# Replacements in a nanobody designed against a D-alanyl-D-alanine carboxypeptidase

Target, a D-alanyl-D-alanine carboxypeptidase sequence from Deinococci: MTEPKKNKDLAALFPECRVAVEAWLKQARATFPQFNINVSETRRTKERQEWLYAQGRTRPGPVVTYTLDSRHRAGLAVDLVVTRKLTPFKAEWDWRVWRAIYKAVPPEKYGLRPLDFEMVHLELINSDAILARRPAGLVIT

Starting nanobody, numbered sequentially: EVQLVESGGGVVQPGGSLRLSCVASRIGYSPFRMAWYRQTPGNQRDWLATISVFGGTIYADSVKGRFTVSRDNAKNTVYLQMNSLRPEDTALYYCRDNPGNYWGQGTLVTVSS

Nothing was measured in the laboratory: all structures and changes in binding were computed.

## Round 1: F32I, T57S, I58V

With F32I in CDR1 and T57S and I58V in CDR2, the nanobody was predicted to bind more weakly than the starting design. Each replacement made a side chain smaller. Neither design could be placed reliably on the target, so no contact explained the decline.

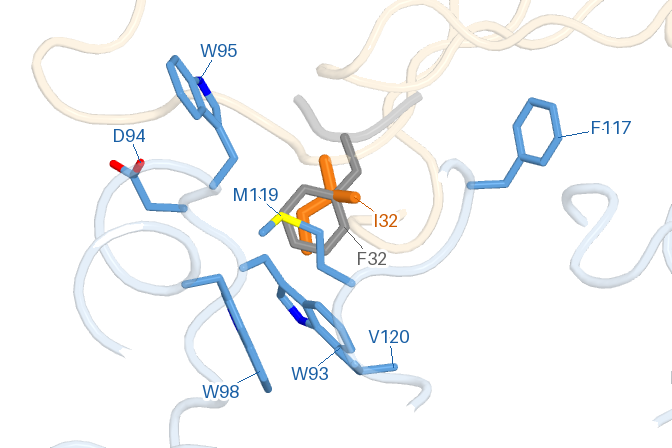
F32I near the target's Trp95, Phe117 and Met119, with the old side chain gray, the new one orange and target residues blue. These views use one predicted model apiece and draw its polar contacts as dashes; the text follows the consensus of the predictions, so the two can differ.

## Round 2: G28Y, S52M, G56I

Combining G28Y in CDR1 with S52M and G56I in CDR2 also gave weaker predicted binding. Large side chains displaced small residues, including glycines, which allow unusual backbone turns. This may have strained the loops, but the complex remained too uncertain to tell.

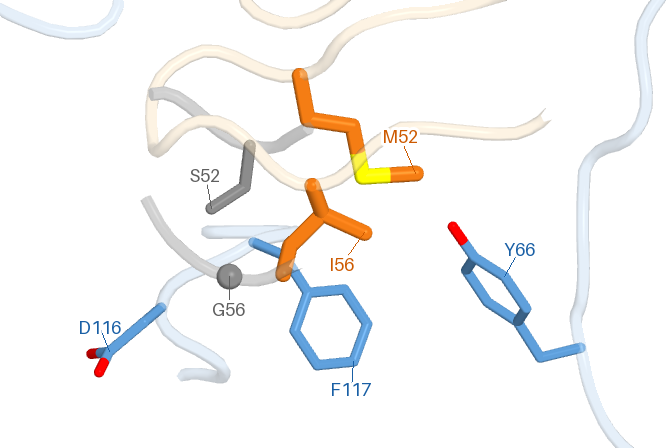
S52M and G56I with the target's Tyr66, Asp116 and Phe117.

## Round 3: P99N

The CDR3 replacement P99N left predicted binding about the same. Exchanging proline's rigid ring for a small polar amide produced no dependable binding arrangement, and the starting sequence remained the best design so far.

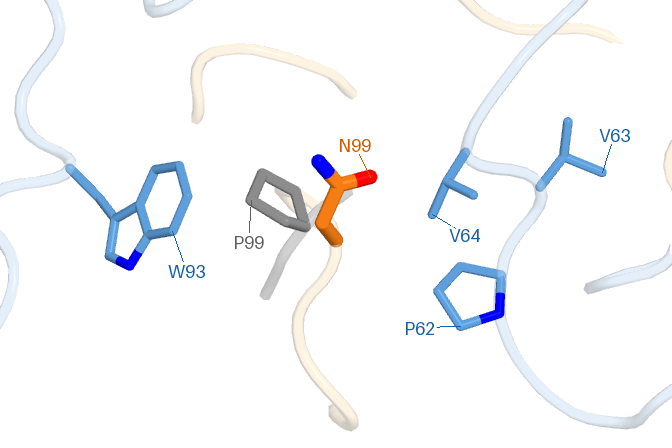
P99N with the target's Pro62, Val63 and Trp93.

## Round 4: S30D, V53W, P99I

A design carrying S30D in CDR1, V53W in CDR2 and P99I in CDR3 was predicted to bind more weakly. It added a negative charge, a large ring and a branched side chain all at once. Its position on the target was unresolved, and no one replacement could be blamed.

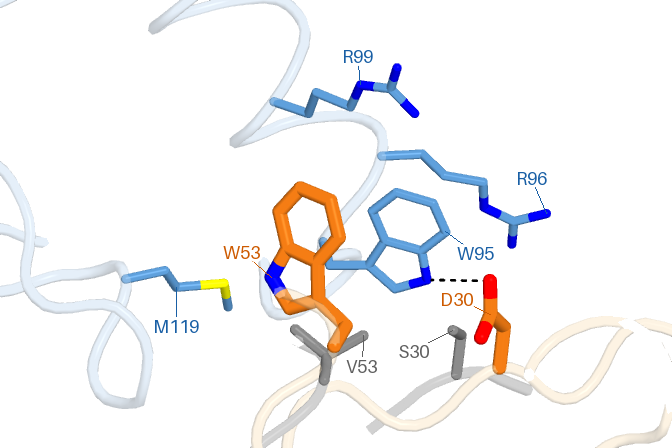
S30D and V53W with the target's Trp95, Arg96 and Met119.

## Round 5: T50I

On its own, T50I in CDR2 weakened predicted binding. Isoleucine is branched like threonine but larger, and it lacks the hydroxyl. Either difference could have mattered, although there were no trustworthy contacts to consult.

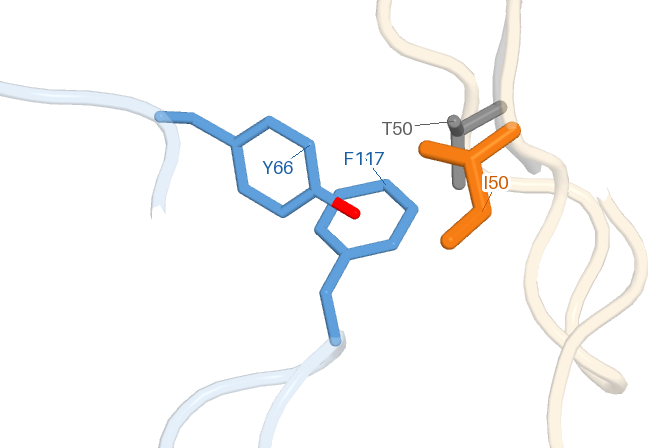
T50I with the target's Tyr66 and Phe117.

## Round 6: S30A

Predicted binding hardly moved with S30A in CDR1. Removing the serine hydroxyl had no evident cost, but in a nanobody without a settled place on the target, this said little about its value in a formed interface.

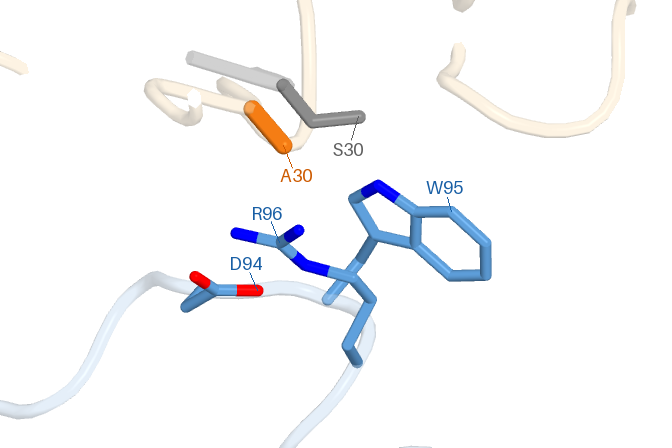
S30A with the target's Asp94, Trp95 and Arg96.

## Round 7: F54D, P99M

Pairing F54D in CDR2 with P99M in CDR3 gave a nanobody expected to bind more weakly. An aromatic ring became a short acid, and a proline became a flexible hydrophobic chain. The modelled complex was again too doubtful to supply a reason.

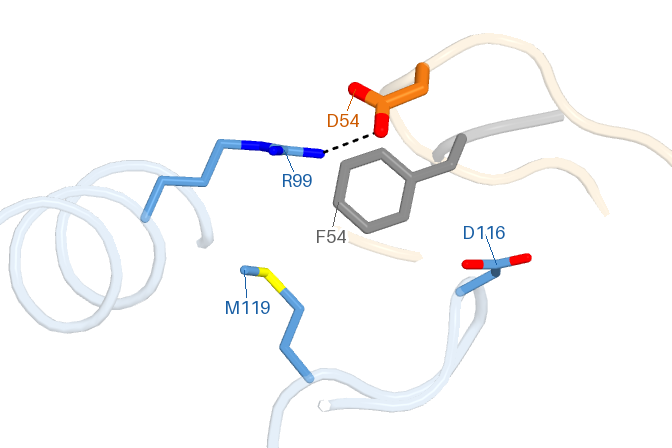
F54D with the target's Arg99, Asp116 and Met119.

## Round 8: S52N

The CDR2 replacement S52N was predicted to weaken binding. Asparagine kept the position polar while taking up more room, but no reliable contacts showed whether size was the cause. The starting sequence was still the best design so far.

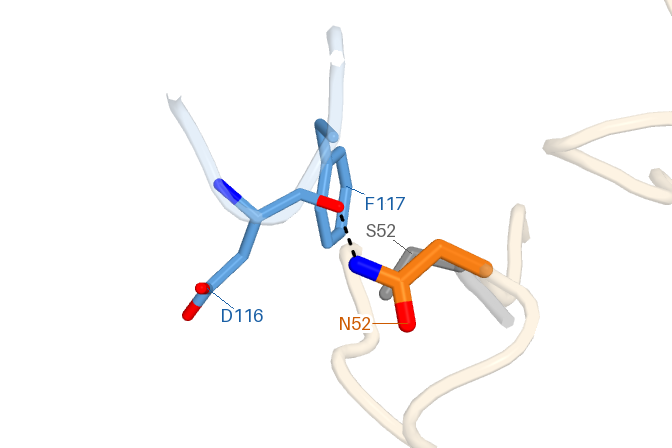
S52N with the target's Asp116 and Phe117.

## Round 9: P99M

Made alone, P99M in CDR3 was predicted to tighten binding, and it was carried forward. The nanobody now had a credible position on the target, with its Met99 resting against the target's Trp93. Methionine's long, nonpolar chain probably suited that broad ring better than proline or asparagine had. The comparison also identified F54D as the harmful replacement in round 7.

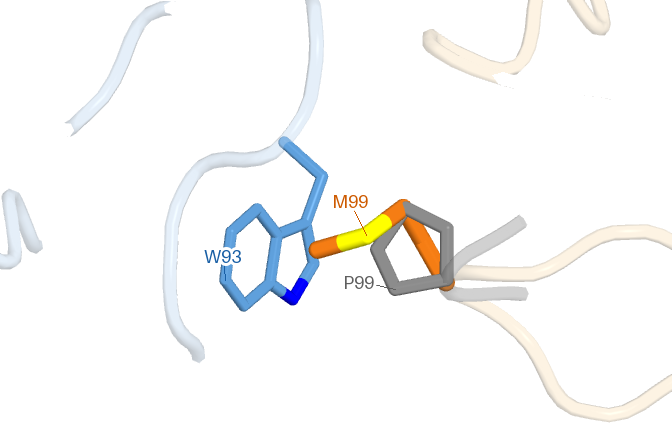
P99M with the target's Trp93.

## Round 10: F32L, N98F

With F32L in CDR1 and N98F in CDR3, predicted binding was weaker than for the best design so far. The nanobody's Phe32 had lain against the target's Trp95, Phe117, Glu118 and Met119, while Asn98 had only grazed the target's Pro62. After the replacements, the complex could no longer be modelled with confidence, and neither was kept.

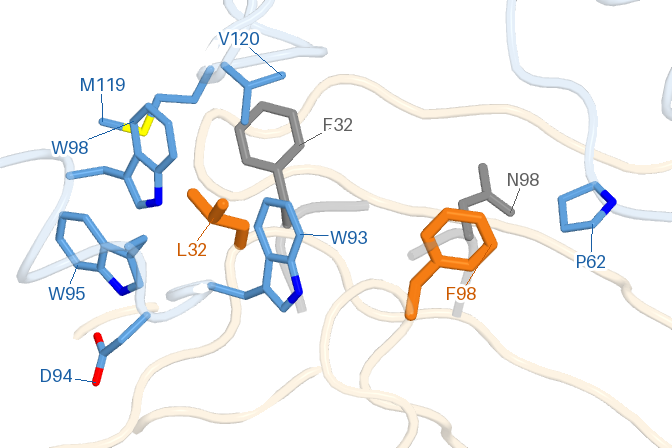
F32L and N98F with the target's Pro62, Trp93, Trp95 and Met119.

## Round 11: F32L, R96L

F32L in CDR1, this time joined by R96L in CDR3, gave tighter predicted binding and a new best design so far. Unlike phenylalanine, the nanobody's Leu32 reached the target's Trp93 and Trp98, keeping Trp95 and Met119 while leaving Phe117 and Glu118. Its Leu96 retained the arginine's contact with the target's Pro62, though not with Gly61.

Nearby, the nanobody's Tyr29 met the target's Trp93, and Ser30 formed a hydrogen bond with Trp95, backbone to backbone. However, its Phe54 left Trp95, and its Arg26 approached the target's similarly charged Lys90. A better fit of CDR1 among the tryptophans may have outweighed these costs, though neither replacement was tested alone. The contrast with round 10 suggested that leucine's partner mattered.

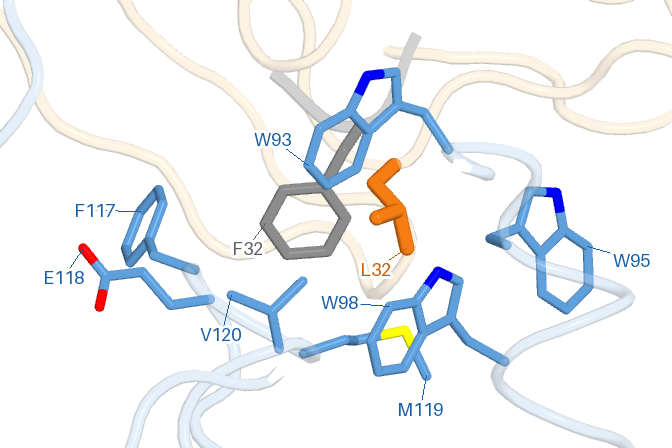
F32L with the target's Trp93, Trp95, Trp98 and Met119.

## Round 12: R33L

The nanobody was predicted to bind far more weakly after R33L in CDR1. Its Arg33 had leaned on the target's Phe117, hydrogen-bonded to that residue's backbone and formed a salt bridge with Glu118. Leucine's side chain can make neither polar interaction, which plausibly explained why the design lost its defined placement.

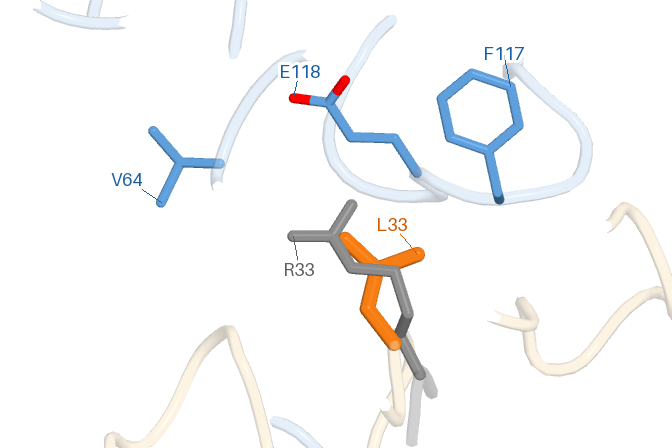
R33L with the target's Phe117 and Glu118.

## Round 13: G28W, R33H

Together, G28W and R33H in CDR1 also made predicted binding far weaker. The backbone of the nanobody's Gly28 had hydrogen-bonded to the target's Arg96, and Arg33 had held Phe117 and Glu118. No reliable arrangement survived. Tryptophan may have distorted the loop, or histidine's ring may have fitted poorly despite being polar.

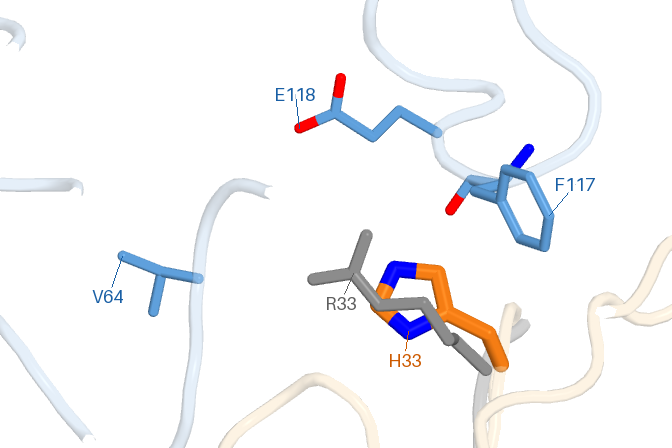
R33H with the target's Val64, Phe117 and Glu118.

## Round 14: R33N, I58K, G100S

A design with R33N in CDR1, I58K in CDR2 and G100S in CDR3 was predicted to bind more tightly, and all three were retained. The nanobody's Asn33 gave up the salt bridge to the target's Glu118 but preserved the hydrogen bond to the Phe117 backbone. Lys58, like isoleucine before it, lay against the target's Tyr66 and Phe117, and Ser100 brushed Trp93 as lightly as glycine had. The nanobody's Asn98 lost a hydrogen bond to the target's Val63 backbone.

These contacts did not explain the gain, but they showed that the salt bridge was dispensable in this combination.

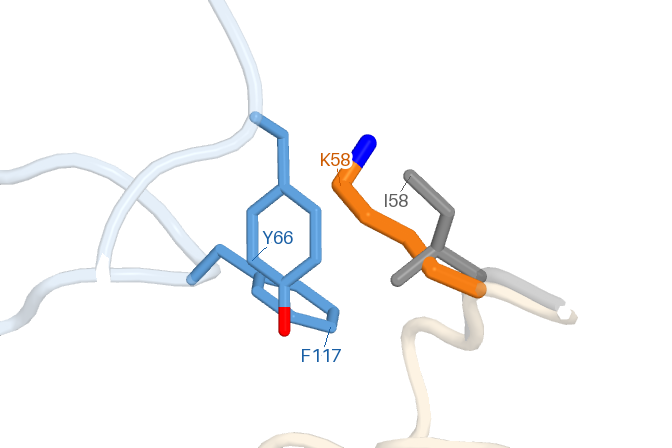
I58K with the target's Tyr66 and Phe117.

## Round 15: L32M

Predicted binding became far tighter with L32M in CDR1, which entered the best design so far. The nanobody's Met32 kept leucine's contacts with the target's Trp93, Trp95, Trp98 and Met119 and extended to Val120. Longer and unbranched, methionine probably filled this hydrophobic pocket more completely. The nanobody's framework residue Asn73 also came against Trp95, while its Gly28 lost the hydrogen bond to the target's Arg96.

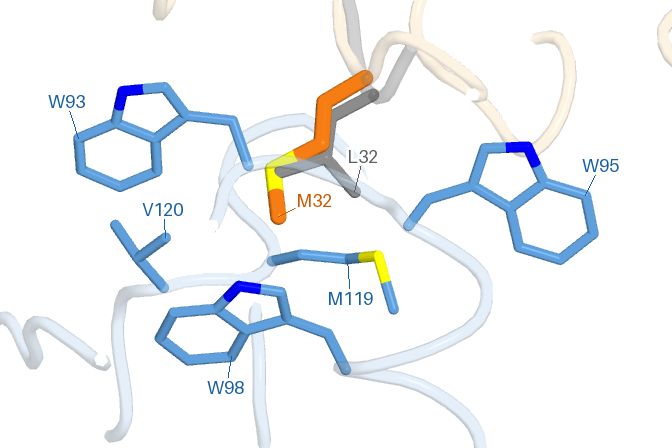
L32M with the target's Trp93, Trp95, Trp98, Met119 and Val120.

## Round 16: S30Y, F54H, N98K

Introducing S30Y in CDR1, F54H in CDR2 and N98K in CDR3 led to weaker predicted binding. The nanobody's Tyr30 kept the backbone bond with the target's Trp95 but lost serine's hydrogen bonds to Asp94 and Arg96. Phe54 had covered the target's Asp116 and Met119, whereas His54 only skimmed Asp116.

Lys98 gained a hydrogen bond to the target's Val63 backbone, and the nanobody's Arg26 moved away from the target's Lys90. These benefits apparently failed to offset the losses, and the design was set aside.

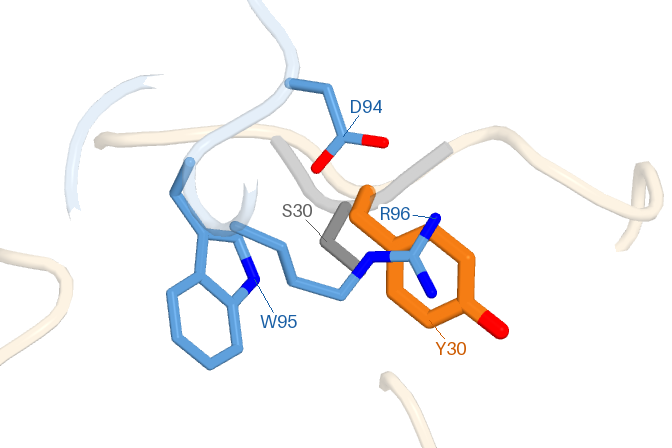
S30Y with the target's Asp94, Trp95 and Arg96.

## Round 17: M32F, N33K, M99P

With M32F and N33K in CDR1 and M99P in CDR3, the nanobody was predicted to bind far more weakly. Its Phe32 kept the target's Trp95 and Met119 but exchanged Trp93, Trp98 and Val120 for Asp116, Phe117 and Glu118. Pro99 still touched Trp93 but could not reach Val120. The nanobody's Tyr37 and Asn73 lost contact with the target's Pro62 and Trp95, respectively.

Lys33 kept its hold on Phe117 and restored the Glu118 salt bridge, and hydrogen bonds from the nanobody's Gly28 and Asn98 returned. Even so, the loss of both methionines seemed to matter more, in keeping with rounds 9 and 15.

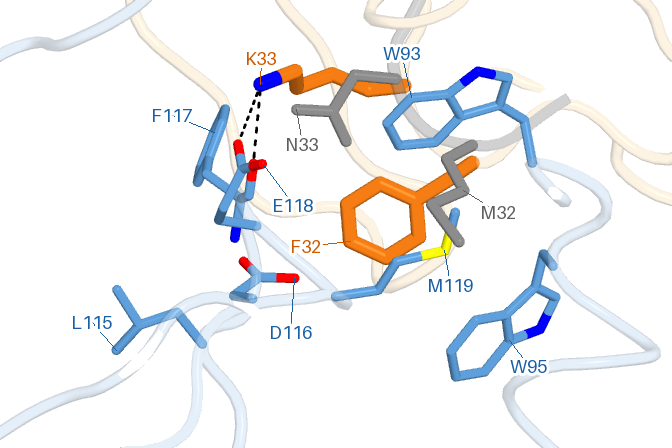
M32F and N33K with the target's Trp93, Trp95, Phe117, Glu118 and Met119.

## Round 18: T50N, S100W

T50N in CDR2 and S100W in CDR3 together gave far weaker predicted binding. The nanobody's Thr50 had hydrogen-bonded to the target's Tyr66 and sat against Phe117, while Ser100 had lightly touched Trp93. The new complex was too uncertain to read. Asparagine may have matched Tyr66 poorly, or tryptophan may have crowded the interface.

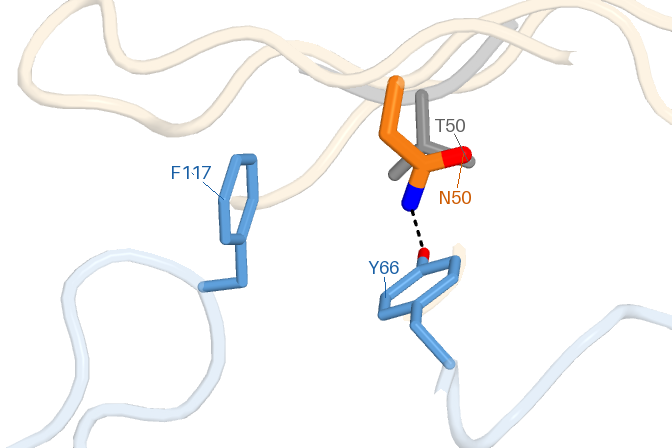
T50N with the target's Tyr66 and Phe117.

## The resulting design

The best design overall came from round 15 and carried F32M, R33N, I58K, R96L, P99M and G100S. It had a confidently modelled interface and was predicted to bind far more tightly than the starting nanobody.

Final sequence: EVQLVESGGGVVQPGGSLRLSCVASRIGYSPMNMAWYRQTPGNQRDWLATISVFGGTKYADSVKGRFTVSRDNAKNTVYLQMNSLRPEDTALYYCLDNMSNYWGQGTLVTVSS

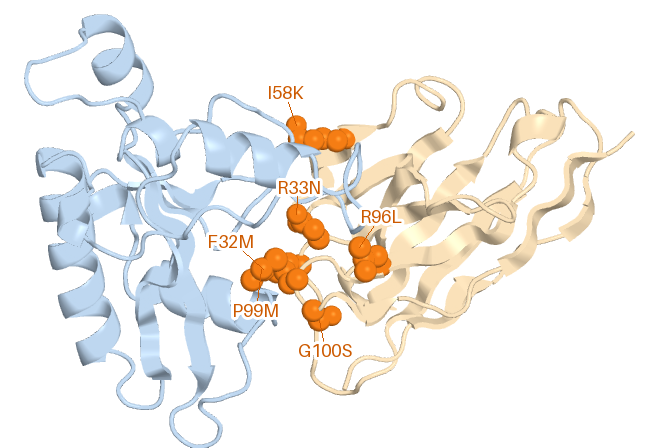
The final complex, with the target pale blue, the nanobody pale orange and side chains that differ from the start as orange spheres.

## What this target wants from a binder

The predictions favored flexible hydrophobic side chains against the target's Trp93, Trp95, Trp98, Met119 and Val120. Methionines at nanobody positions 32 and 99 had the clearest support, since each improved predicted binding as a lone replacement.

Around them, the favored design used small polar nanobody residues: Ser30 bonded to the target's Asp94, Trp95 and Arg96, Asn33 to the Phe117 backbone, and Thr50 to Tyr66. Its Phe54 covered the target's Met119, Lys58 lay along Tyr66 and Phe117, and framework Tyr37 and Trp47 joined Leu96 in covering the Pro62, Val63 and Tyr66 patch.

The predictions disfavored leucine at nanobody position 33, isoleucine at 50, asparagine at 52 and aspartate at 54, the last three judged only in uncertain complexes. Bulky rings at 28, 30, 98 and 100 also accompanied weaker predicted binding, though always alongside other replacements. A salt bridge to the target's Glu118 appeared optional and did not make up for a poorly filled hydrophobic pocket.